# Reshaping a minibinder against Propionispira endoribonuclease L-PSP

Target sequence: MRLNQDEPVVHSDVIYISNQMSTFSPNLGEQTYKTLKQMEIKLDRHHSNKYNIIKVNIYVPNLDYWSSMKDCYQNFFGSAQPNNSIIPTYDEQAPISFEMVAKKMTYANC

Starting binder sequence: SMEEMFEYALNVMREDVRVLGMSKEEYAKKVEKALDENEEEAYDILLPVLYKFVEGDEDSQKKYFKENKDELKKMQIERLKELLKEEN

The two are predicted to dock like this:
């Protein structure tokens, strides 16, 4: 089991978030967007946003899964453009998961 | 503030349509079905509005949803009607 905690880990002004896609549907794009929206709410609760993400790791059983997720992922992030890595696990039993490292906003807390 | 809530929820719908790459009509059908048949999906659909306008933590937002789900679903249907009136 990966770092699939529902609660963010906060250390100083850096936030670590990990979410699994808990349900695989025929539409991986929809599940990707749903998961990213949940992570965005967690970022906002910890005074961050998608524009302050430093890195995203995406764990997939194989790269064909990413092909089905890519459009929704890219549309969600738009101009934010965080660095990312697509990491094949080669384990069809492992859930697709996202890990994010983000920083807190410096001025928007008010 | 009721005007702000309505516009915010409608903007969320516009972004959902854009990111998912489906027609407004297809999106509306999926949302209506989820609101009618699946409370977990209904909660997920409403969460951006709950988070924005219901004070407190996640437990407070879940509680508000459970206590007000019929009205929240009705309001979301009204917003879908407005979405469908907009030019493509």
């Amino acid at each position: 089991m990966r770092l699939n905690q529902d609660e963010p880990v906060v250390h100083s002004d850096v936030i670590y978030i990990s979410n699994q896609m808990s349900t695989f549907s025929p539409n991986l794009g929809e599940q990707t967007y749903k998961t990213l929206k949940q992570m965005e709410i967690k970022l906002d609760r910890h005074h961050s946003n998608k524009y302050n993400i430093i890195k995203v790791n995406i764990y997939v059983p194989n790269l064909d899964y990413w092909s089905s997720m890519k459009d929704c992922y890219q549309n969600f992030f738009g101009s934010a453009q965080p660095n990312n890595s697509i990491i094949p696990t080669y384990d069809e039993q492992a859930p697709i998961s996202f890990e994010m490292v983000a920083k807190k906003m410096t001025y928007a807390n008010c | 503030s009721m005007e702000e809530m309505f516009e915010y929820a409608l903007n969320v719908m516009r972004e959902d349509v854009r990111v998912l790459g489906m027609s407004k009509e297809e999106y509306a059908k999926k949302v209506e079905k989820a609101l009618d048949e699946n409370e977990e999906e209904a909660y997920d659909i409403l969460l951006p509005v709950l988070y924005k306008f219901v004070e407190g933590d996640e437990d407070s937002q879940k509680k508000y949803f459970k206590e007000n789900k019929d009205e929240l679903k009705k309001m979301q249907i009204e917003r879908l009607k407005e979405l469908l009136k907009e030019e493509n």

The site on this endoribonuclease was largely helical. At one end, binder helix 1 laid Val19 and Leu20 against a patch formed by target Glu30, Tyr33, Cys72, Asn75 and Phe76. At the other, Leu47 and Tyr51 of binder helix 3 covered target Ile41. Salt bridges to target Glu30, Lys34, Lys37, Arg45 and Lys50 accompanied this packing.

All structures and outcomes here were computed, and remain unverified by experiment. Each mutant was built from and compared with the template, meaning the best design so far, and every substitution was in the binder.

## The acidic residues of helix 1

The first mutant combined E15Q and D16H. Binder Glu15 had paired with target Lys50, while Asp16 had paired with target Lys37 and both touched and hydrogen-bonded to Tyr33. The predicted call was greatly reduced binding. No reliable pose emerged, plausibly because neither glutamine nor a mostly neutral histidine could replace a negative charge facing lysine.

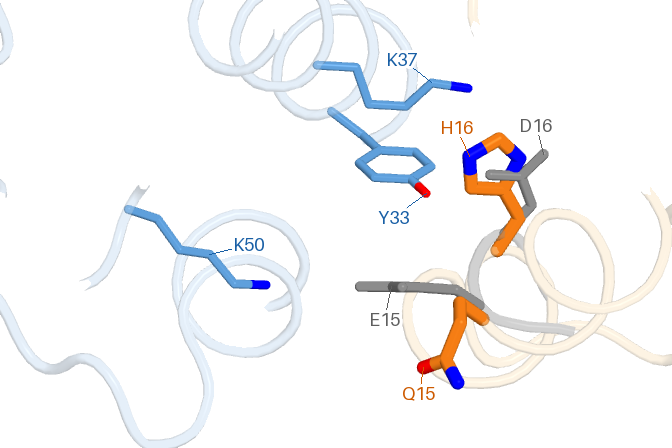
D16H and E15Q overlaid on the template's pose near target Tyr33, Lys37 and Lys50, with old side chains gray, new ones orange and target residues blue. These views use one predicted model apiece and draw its polar contacts as dashes; the description keeps to bonds found in a majority of the models.

## Around binder Tyr51

K30Y, P48D and Y51K came next. Binder Lys30, in helix 2, had paired with target Glu30, and Pro48 had no steady partner. Tyr51 had rested on target Ile41, Asp44 and Arg45, hydrogen-bonding to that aspartate. Relative to the template, the set seemed to disfavor the modelled complex. Tyr30 touched target Glu30, while Asp48 and Lys51 formed salt bridges to target Lys37 and Asp44, respectively. The new charge pairs apparently did not repay the losses, which included the tyrosine's broad packing.

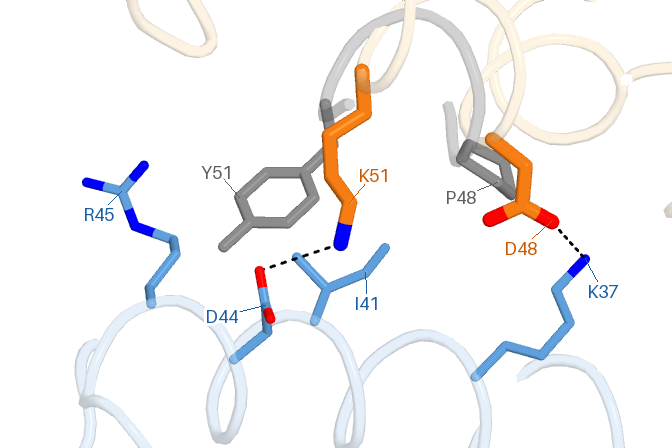
Y51K and P48D beside target Lys37, Ile41, Asp44 and Arg45.

G21K, D44E and Y51H changed a loop glycine without steady contacts, the binder aspartate paired with target Lys34, and the tyrosine over target Ile41. This mutant behaved as a severely compromised binder in the prediction. It could not be placed with confidence. Lost glycine flexibility, a longer acid or a smaller ring could each have contributed.

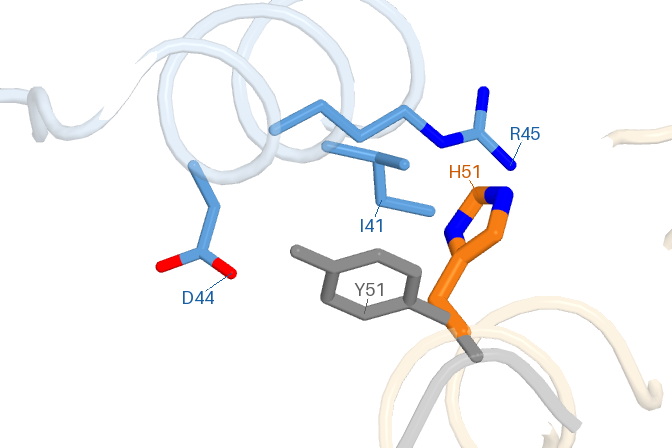
Y51H overlaid on the template's pose near target Ile41, Asp44 and Arg45.

L20R and Y51N altered both ends of the interface, where binder Leu20 had touched target Glu30 and Tyr33, and Tyr51 had covered target Ile41. The computed call was reduced binding. The pose became uncertain, perhaps because polar side chains replaced two packing surfaces at once.

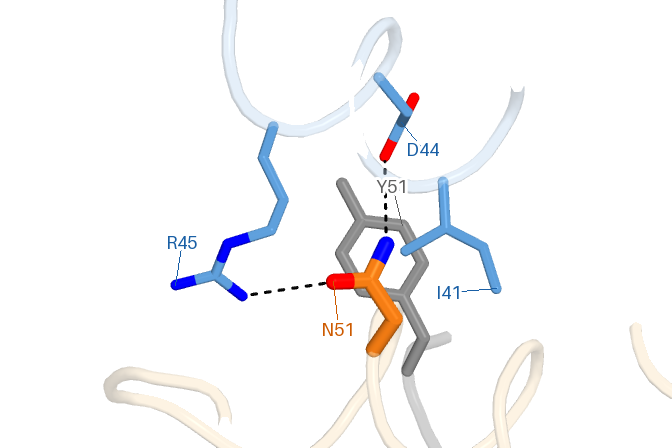
Y51N beside target Ile41, Asp44 and Arg45.

## The margins of the interface

E4N and V12E changed two helix 1 residues that had no steady contact with the target. Relative to the template, the pair seemed to strongly favor the predicted complex, and both were carried forward. Neither new residue engaged the target steadily, but binder Glu41 gained a salt bridge to target Lys34. Moving a negative charge along the helix may have suited this lysine-rich site, although the contacts did not explain so large a gain or single out either substitution.

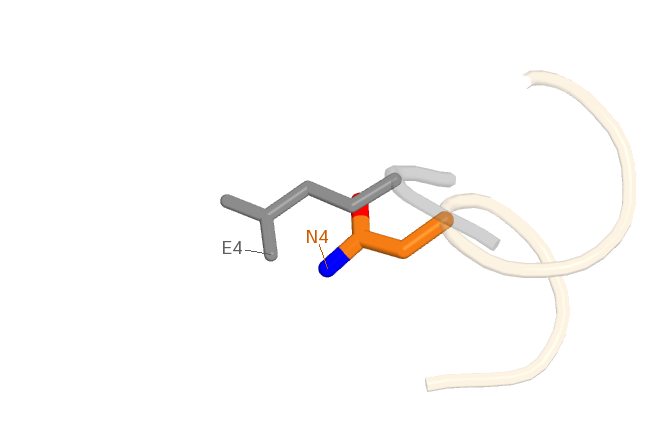
E4N, with no target residue near enough to draw.

E41H, P48L and E58D replaced the binder's new partner for target Lys34, the helix 3 proline, and a helix 4 glutamate that now only grazed target Arg45. The mutant was modelled as a much poorer binder. No dependable pose remained. Removing a charge pair or reshaping helix 3 might have been responsible.

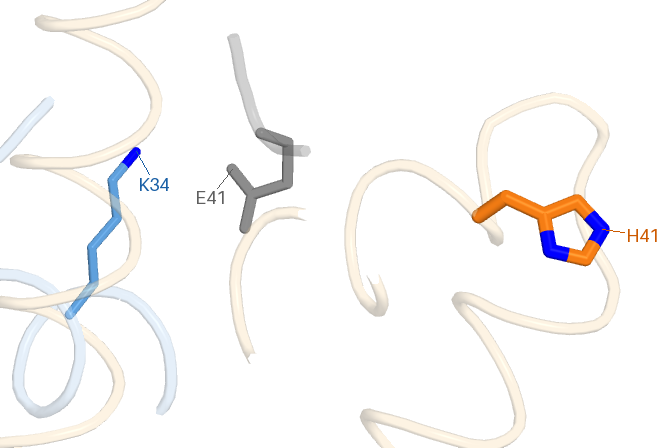
E41H overlaid on the template's pose near target Lys34.

## The two packing patches

V19F, L47Y and Y51V changed side-chain sizes at both patches. Binder Val19 had touched target Tyr33, Asn75 and Phe76, with a backbone hydrogen bond to Asn75, while Leu47 and Tyr51 had shared target Ile41. The prediction called for far weaker binding. In a different pose, Phe19 still reached its patch but lacked the hydrogen bond, Tyr47 moved to target Gln38 and Lys42, and Val51 met target Ile41 and Arg45. The redistributed bulk probably no longer fitted the original arrangement.

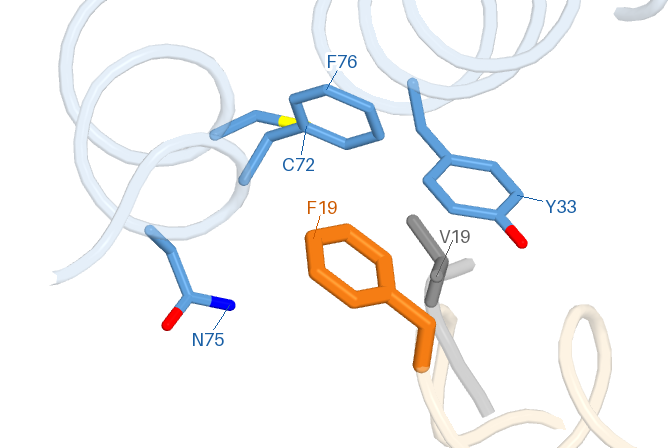
V19F near target Tyr33, Cys72, Asn75 and Phe76, with the template overlaid on the new pose.

L20T, M22V and L47I followed. Binder Leu20 had lain against target Glu30 and Tyr33, loop residue Met22 had brushed that glutamate, and Leu47 had covered target Ile41. Against the template, the set appeared to sharply disfavor the computed complex. Its placement was unresolved. All three replacements branch close to the backbone, which may have altered packing and strained the helical positions.

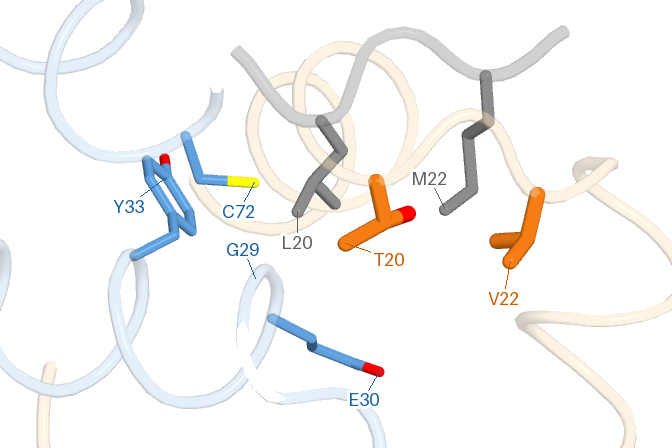
L20T and M22V beside target Gly29, Glu30, Tyr33 and Cys72.

E15T and Y51F changed a binder glutamate that now merely skimmed target Tyr33, and removed the hydroxyl from the tyrosine bonded to target Asp44. The mutant behaved as a badly impaired binder in the model. No clear pose was found. The hydroxyl may have mattered, but its loss could not be separated from the threonine in helix 1.

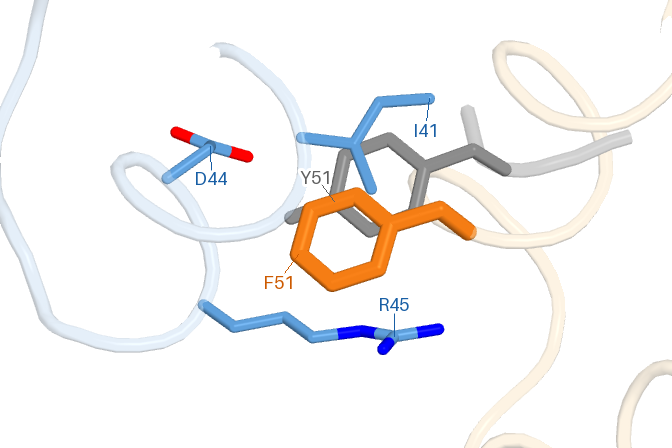
Y51F beside target Ile41, Asp44 and Arg45.

D16N, V19K and D57K replaced the binder's partner for target Lys37, its valine against target Phe76, and a loop aspartate at the edge of target Arg45. The predicted call was a steep loss of binding. The binder had no trustworthy placement, plausibly because it brought more positive charge toward basic residues and put lysine on an aromatic patch.

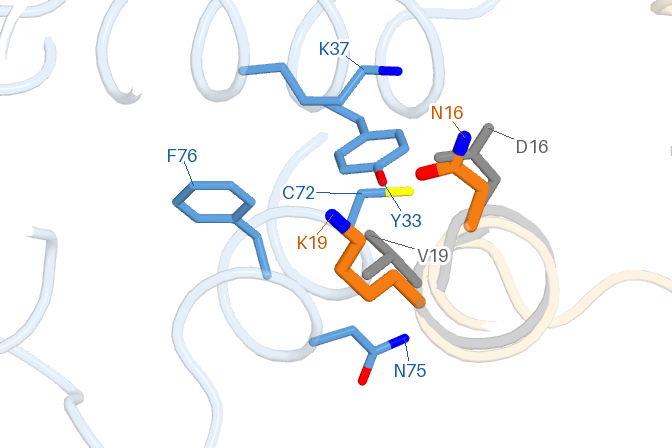
V19K and D16N overlaid on the template's pose near target Tyr33, Lys37, Asn75 and Phe76.

D16S, V19F and L20D changed binder residues that had all touched target Tyr33. Relative to the template, they were predicted to heavily disfavor complex formation. No convincing pose formed. Serine lacked the charge to pair with target Lys37, and Asp20 may have been repelled by target Glu30.

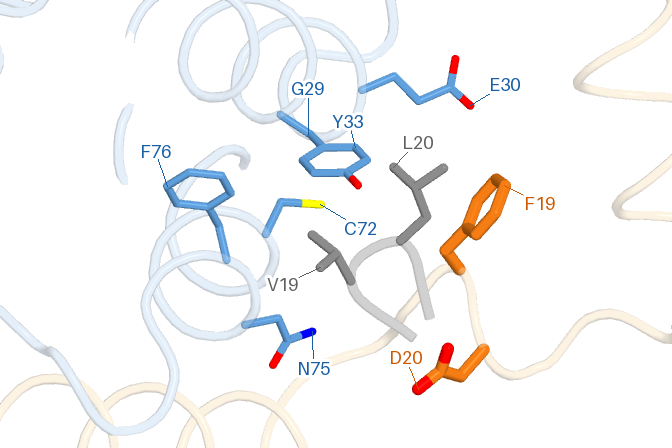
V19F and L20D overlaid on the template's pose near target Glu30, Tyr33, Asn75 and Phe76.

## The supporting helices and polar rim

L35F, L46M and K62E lay in binder helices 2, 3 and 4, at positions without steady target contacts. This mutant behaved as an improved binder in the prediction and became the template. The new residues made no lasting target contacts either. Binder Glu40 took over target Lys34 from Glu41, which now sat near the like-charged target Glu30. A subtle repacking of the helices was one possible cause, but the contacts alone did not account for the gain.

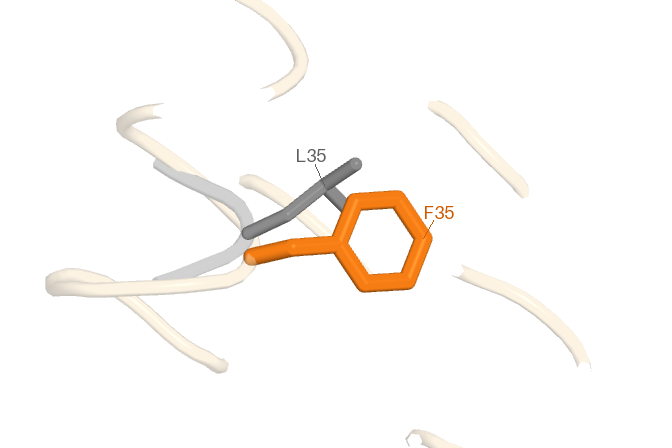
L35F, with no target residue within drawing range.

E15Q, R18Q and M22D came next. Binder Glu15 had grazed target Tyr33 and Lys50, Arg18 had hydrogen-bonded to the backbone of target Asn75, and Met22 had brushed target Glu30. The computed call was much weaker binding. Gln18 scarcely reached target Asn75, Asp22 had no steady partner, and binder Glu40 lost its salt bridge. Glutamine was perhaps too short to stand in for arginine.

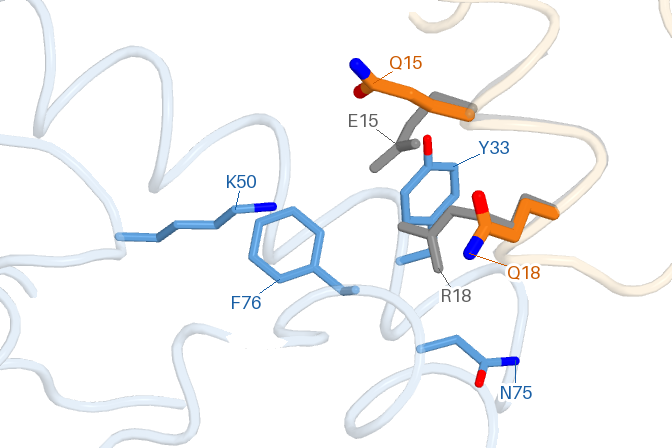
E15Q and R18Q beside target Tyr33, Lys50, Asn75 and Phe76.

K30R, L47E and L80F changed the binder's partners for target Glu30 and Ile41, plus a helix 4 residue outside the interface. Compared with the template, they seemed to strongly disfavor the modelled complex. Arg30 kept the salt bridge and Glu47 still touched target Ile41, but binder Glu40 let go of target Lys34. Pressing a carboxylate against a nonpolar side chain was a likely cost.

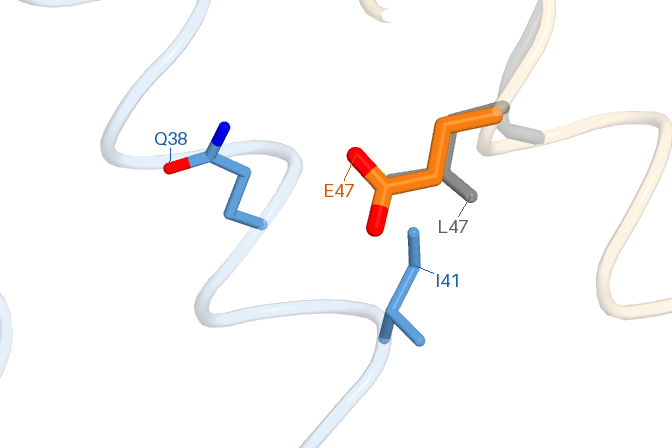
L47E beside target Gln38 and Ile41.

## From target Tyr33 to Ile41

L20I, E40S and I45Q altered the binder leucine on target Glu30 and Tyr33, the glutamate paired with target Lys34, and an isoleucine grazing target Lys37. The mutant was predicted to be a greatly compromised binder. The pose shifted, Ile20 retained only target Tyr33, and Ser40 had no steady partner. Binder Arg18 lost its hydrogen bond and Val19 lost target Cys72 and Phe76, suggesting that helix 1 had been unseated.

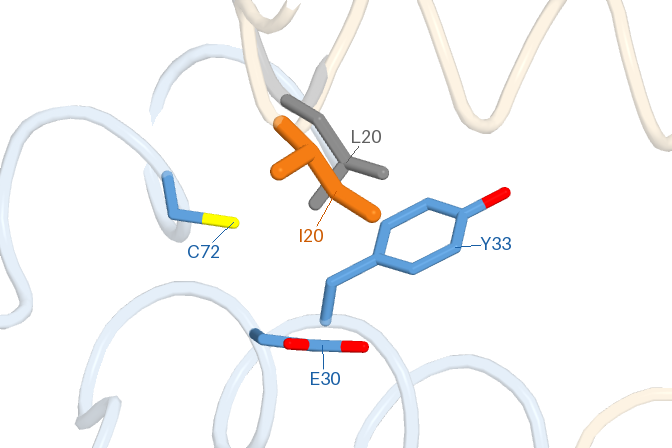
L20I beside target Glu30, Tyr33 and Cys72.

V19Y and M22K replaced the binder valine nestled among target Tyr33, Cys72, Asn75 and Phe76, and the methionine skimming target Glu30. The predicted call was sharply reduced binding. In a shifted pose, Lys22 paired with target Glu30, but Tyr19 lost target Cys72 and Phe76, and the hydrogen bonds to Asn75 disappeared. The ring was probably too large for the valine's niche.

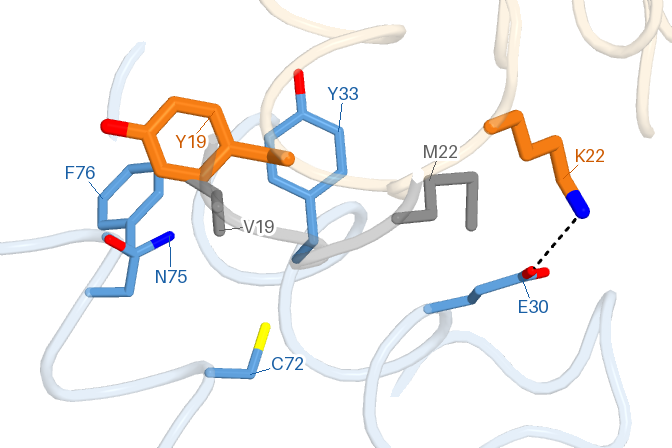
V19Y and M22K beside target Glu30, Tyr33, Cys72, Asn75 and Phe76.

V19N, Y51F and Q61I changed that same valine and the binder residues hydrogen-bonded to target Asp44 and Arg45. Relative to the template, the computed complex seemed far less favorable. The binder docked differently, with Asn19 at target Ile15, Tyr16 and His46, Phe51 on target Lys34, and Ile61 without a steady partner. Disturbing both ends likely left too little to hold the original pose.

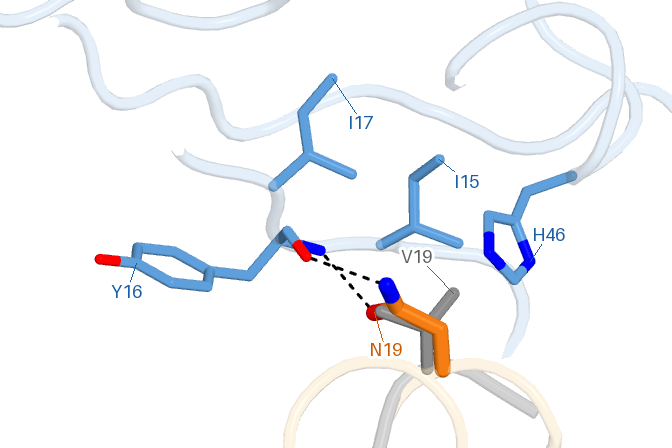
V19N near target Ile15, Tyr16, Ile17 and His46, with the template overlaid on the new pose.

R18K, L20F and D44S replaced binder residues that had engaged target Asn75, Tyr33 and Lys34, respectively. The mutant behaved as a far weaker binder in the model. Its pose was undetermined. Lysine's shorter reach, phenylalanine's bulk and serine's lack of charge were all possible causes.

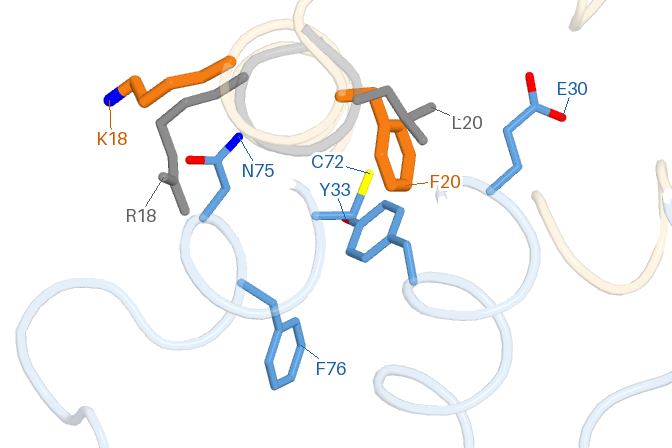
L20F and R18K overlaid on the template's pose near target Glu30, Tyr33 and Asn75.

D16G, E40D and Y51L changed the binder acids paired with target Lys37 and Lys34, and the tyrosine over target Ile41, Asp44 and Arg45. The predicted call was a large drop in binding. As the pose shifted, Gly16 made only a backbone hydrogen bond to target Tyr33, and Asp40 went unpaired. Leu51 met target Gln38, Ile41 and Arg45, while binder Leu47 lost its packing. The smaller side chains probably could not span the original contacts.

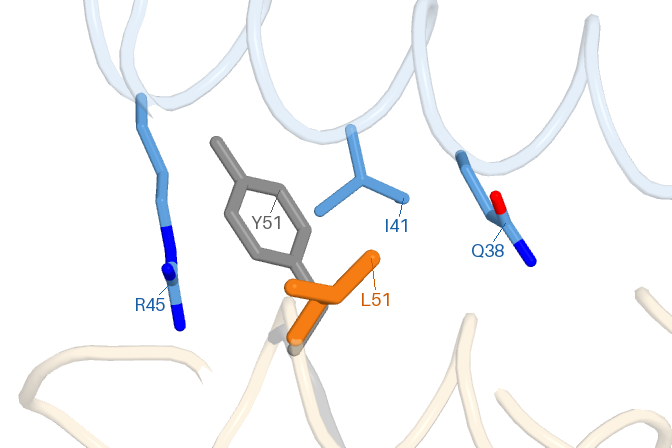
Y51L near target Gln38, Ile41 and Arg45, with the template overlaid on the new pose.

## The whole interface

The best design carried E4N, V12E, L35F, L46M and K62E. It was predicted to bind far better than the starting binder, with a confidently modelled interface.

Final binder sequence: SMENMFEYALNEMREDVRVLGMSKEEYAKKVEKAFDENEEEAYDIMLPVLYKFVEGDEDSQEKYFKENKDELKKMQIERLKELLKEEN

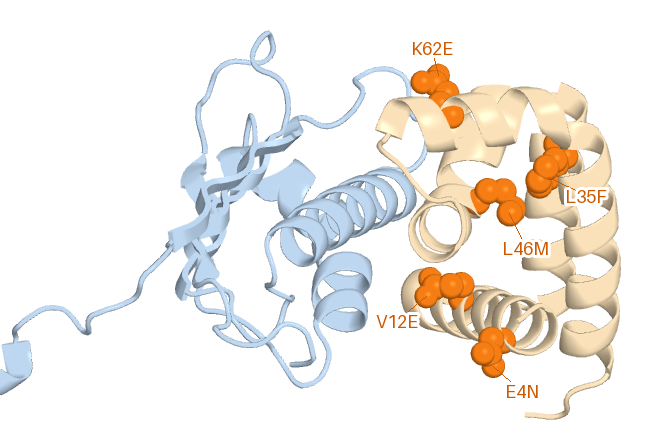
The final complex, with the target pale blue, the binder pale orange and side chains changed from the start as orange spheres.

The predictions favored keeping the contact residues and varying their surroundings, although substitutions always came in groups, so each position's preference remained an inference. On binder helix 1, they favored a compact, nonpolar Val19 against target Tyr33, Cys72 and Phe76, with Leu20 alongside, acidic Asp16 for target Tyr33 and Lys37, and the long Arg18 for the backbone of target Asn75. On helix 3, they favored nonpolar Leu47 over target Ile41, and Tyr51 with a ring for packing and a hydroxyl for target Asp44.

Around these patches, the favored design offered Lys30 to target Glu30, Glu40 and Asp44 to target Lys34, and Glu58 and Gln61 to target Arg45. The predictions argued against bulky or polar residues at binder position 19, removing the acids that paired with target Lys34 and Lys37, and trading the fitted packing at binder positions 20, 47 and 51 for new shapes or charges.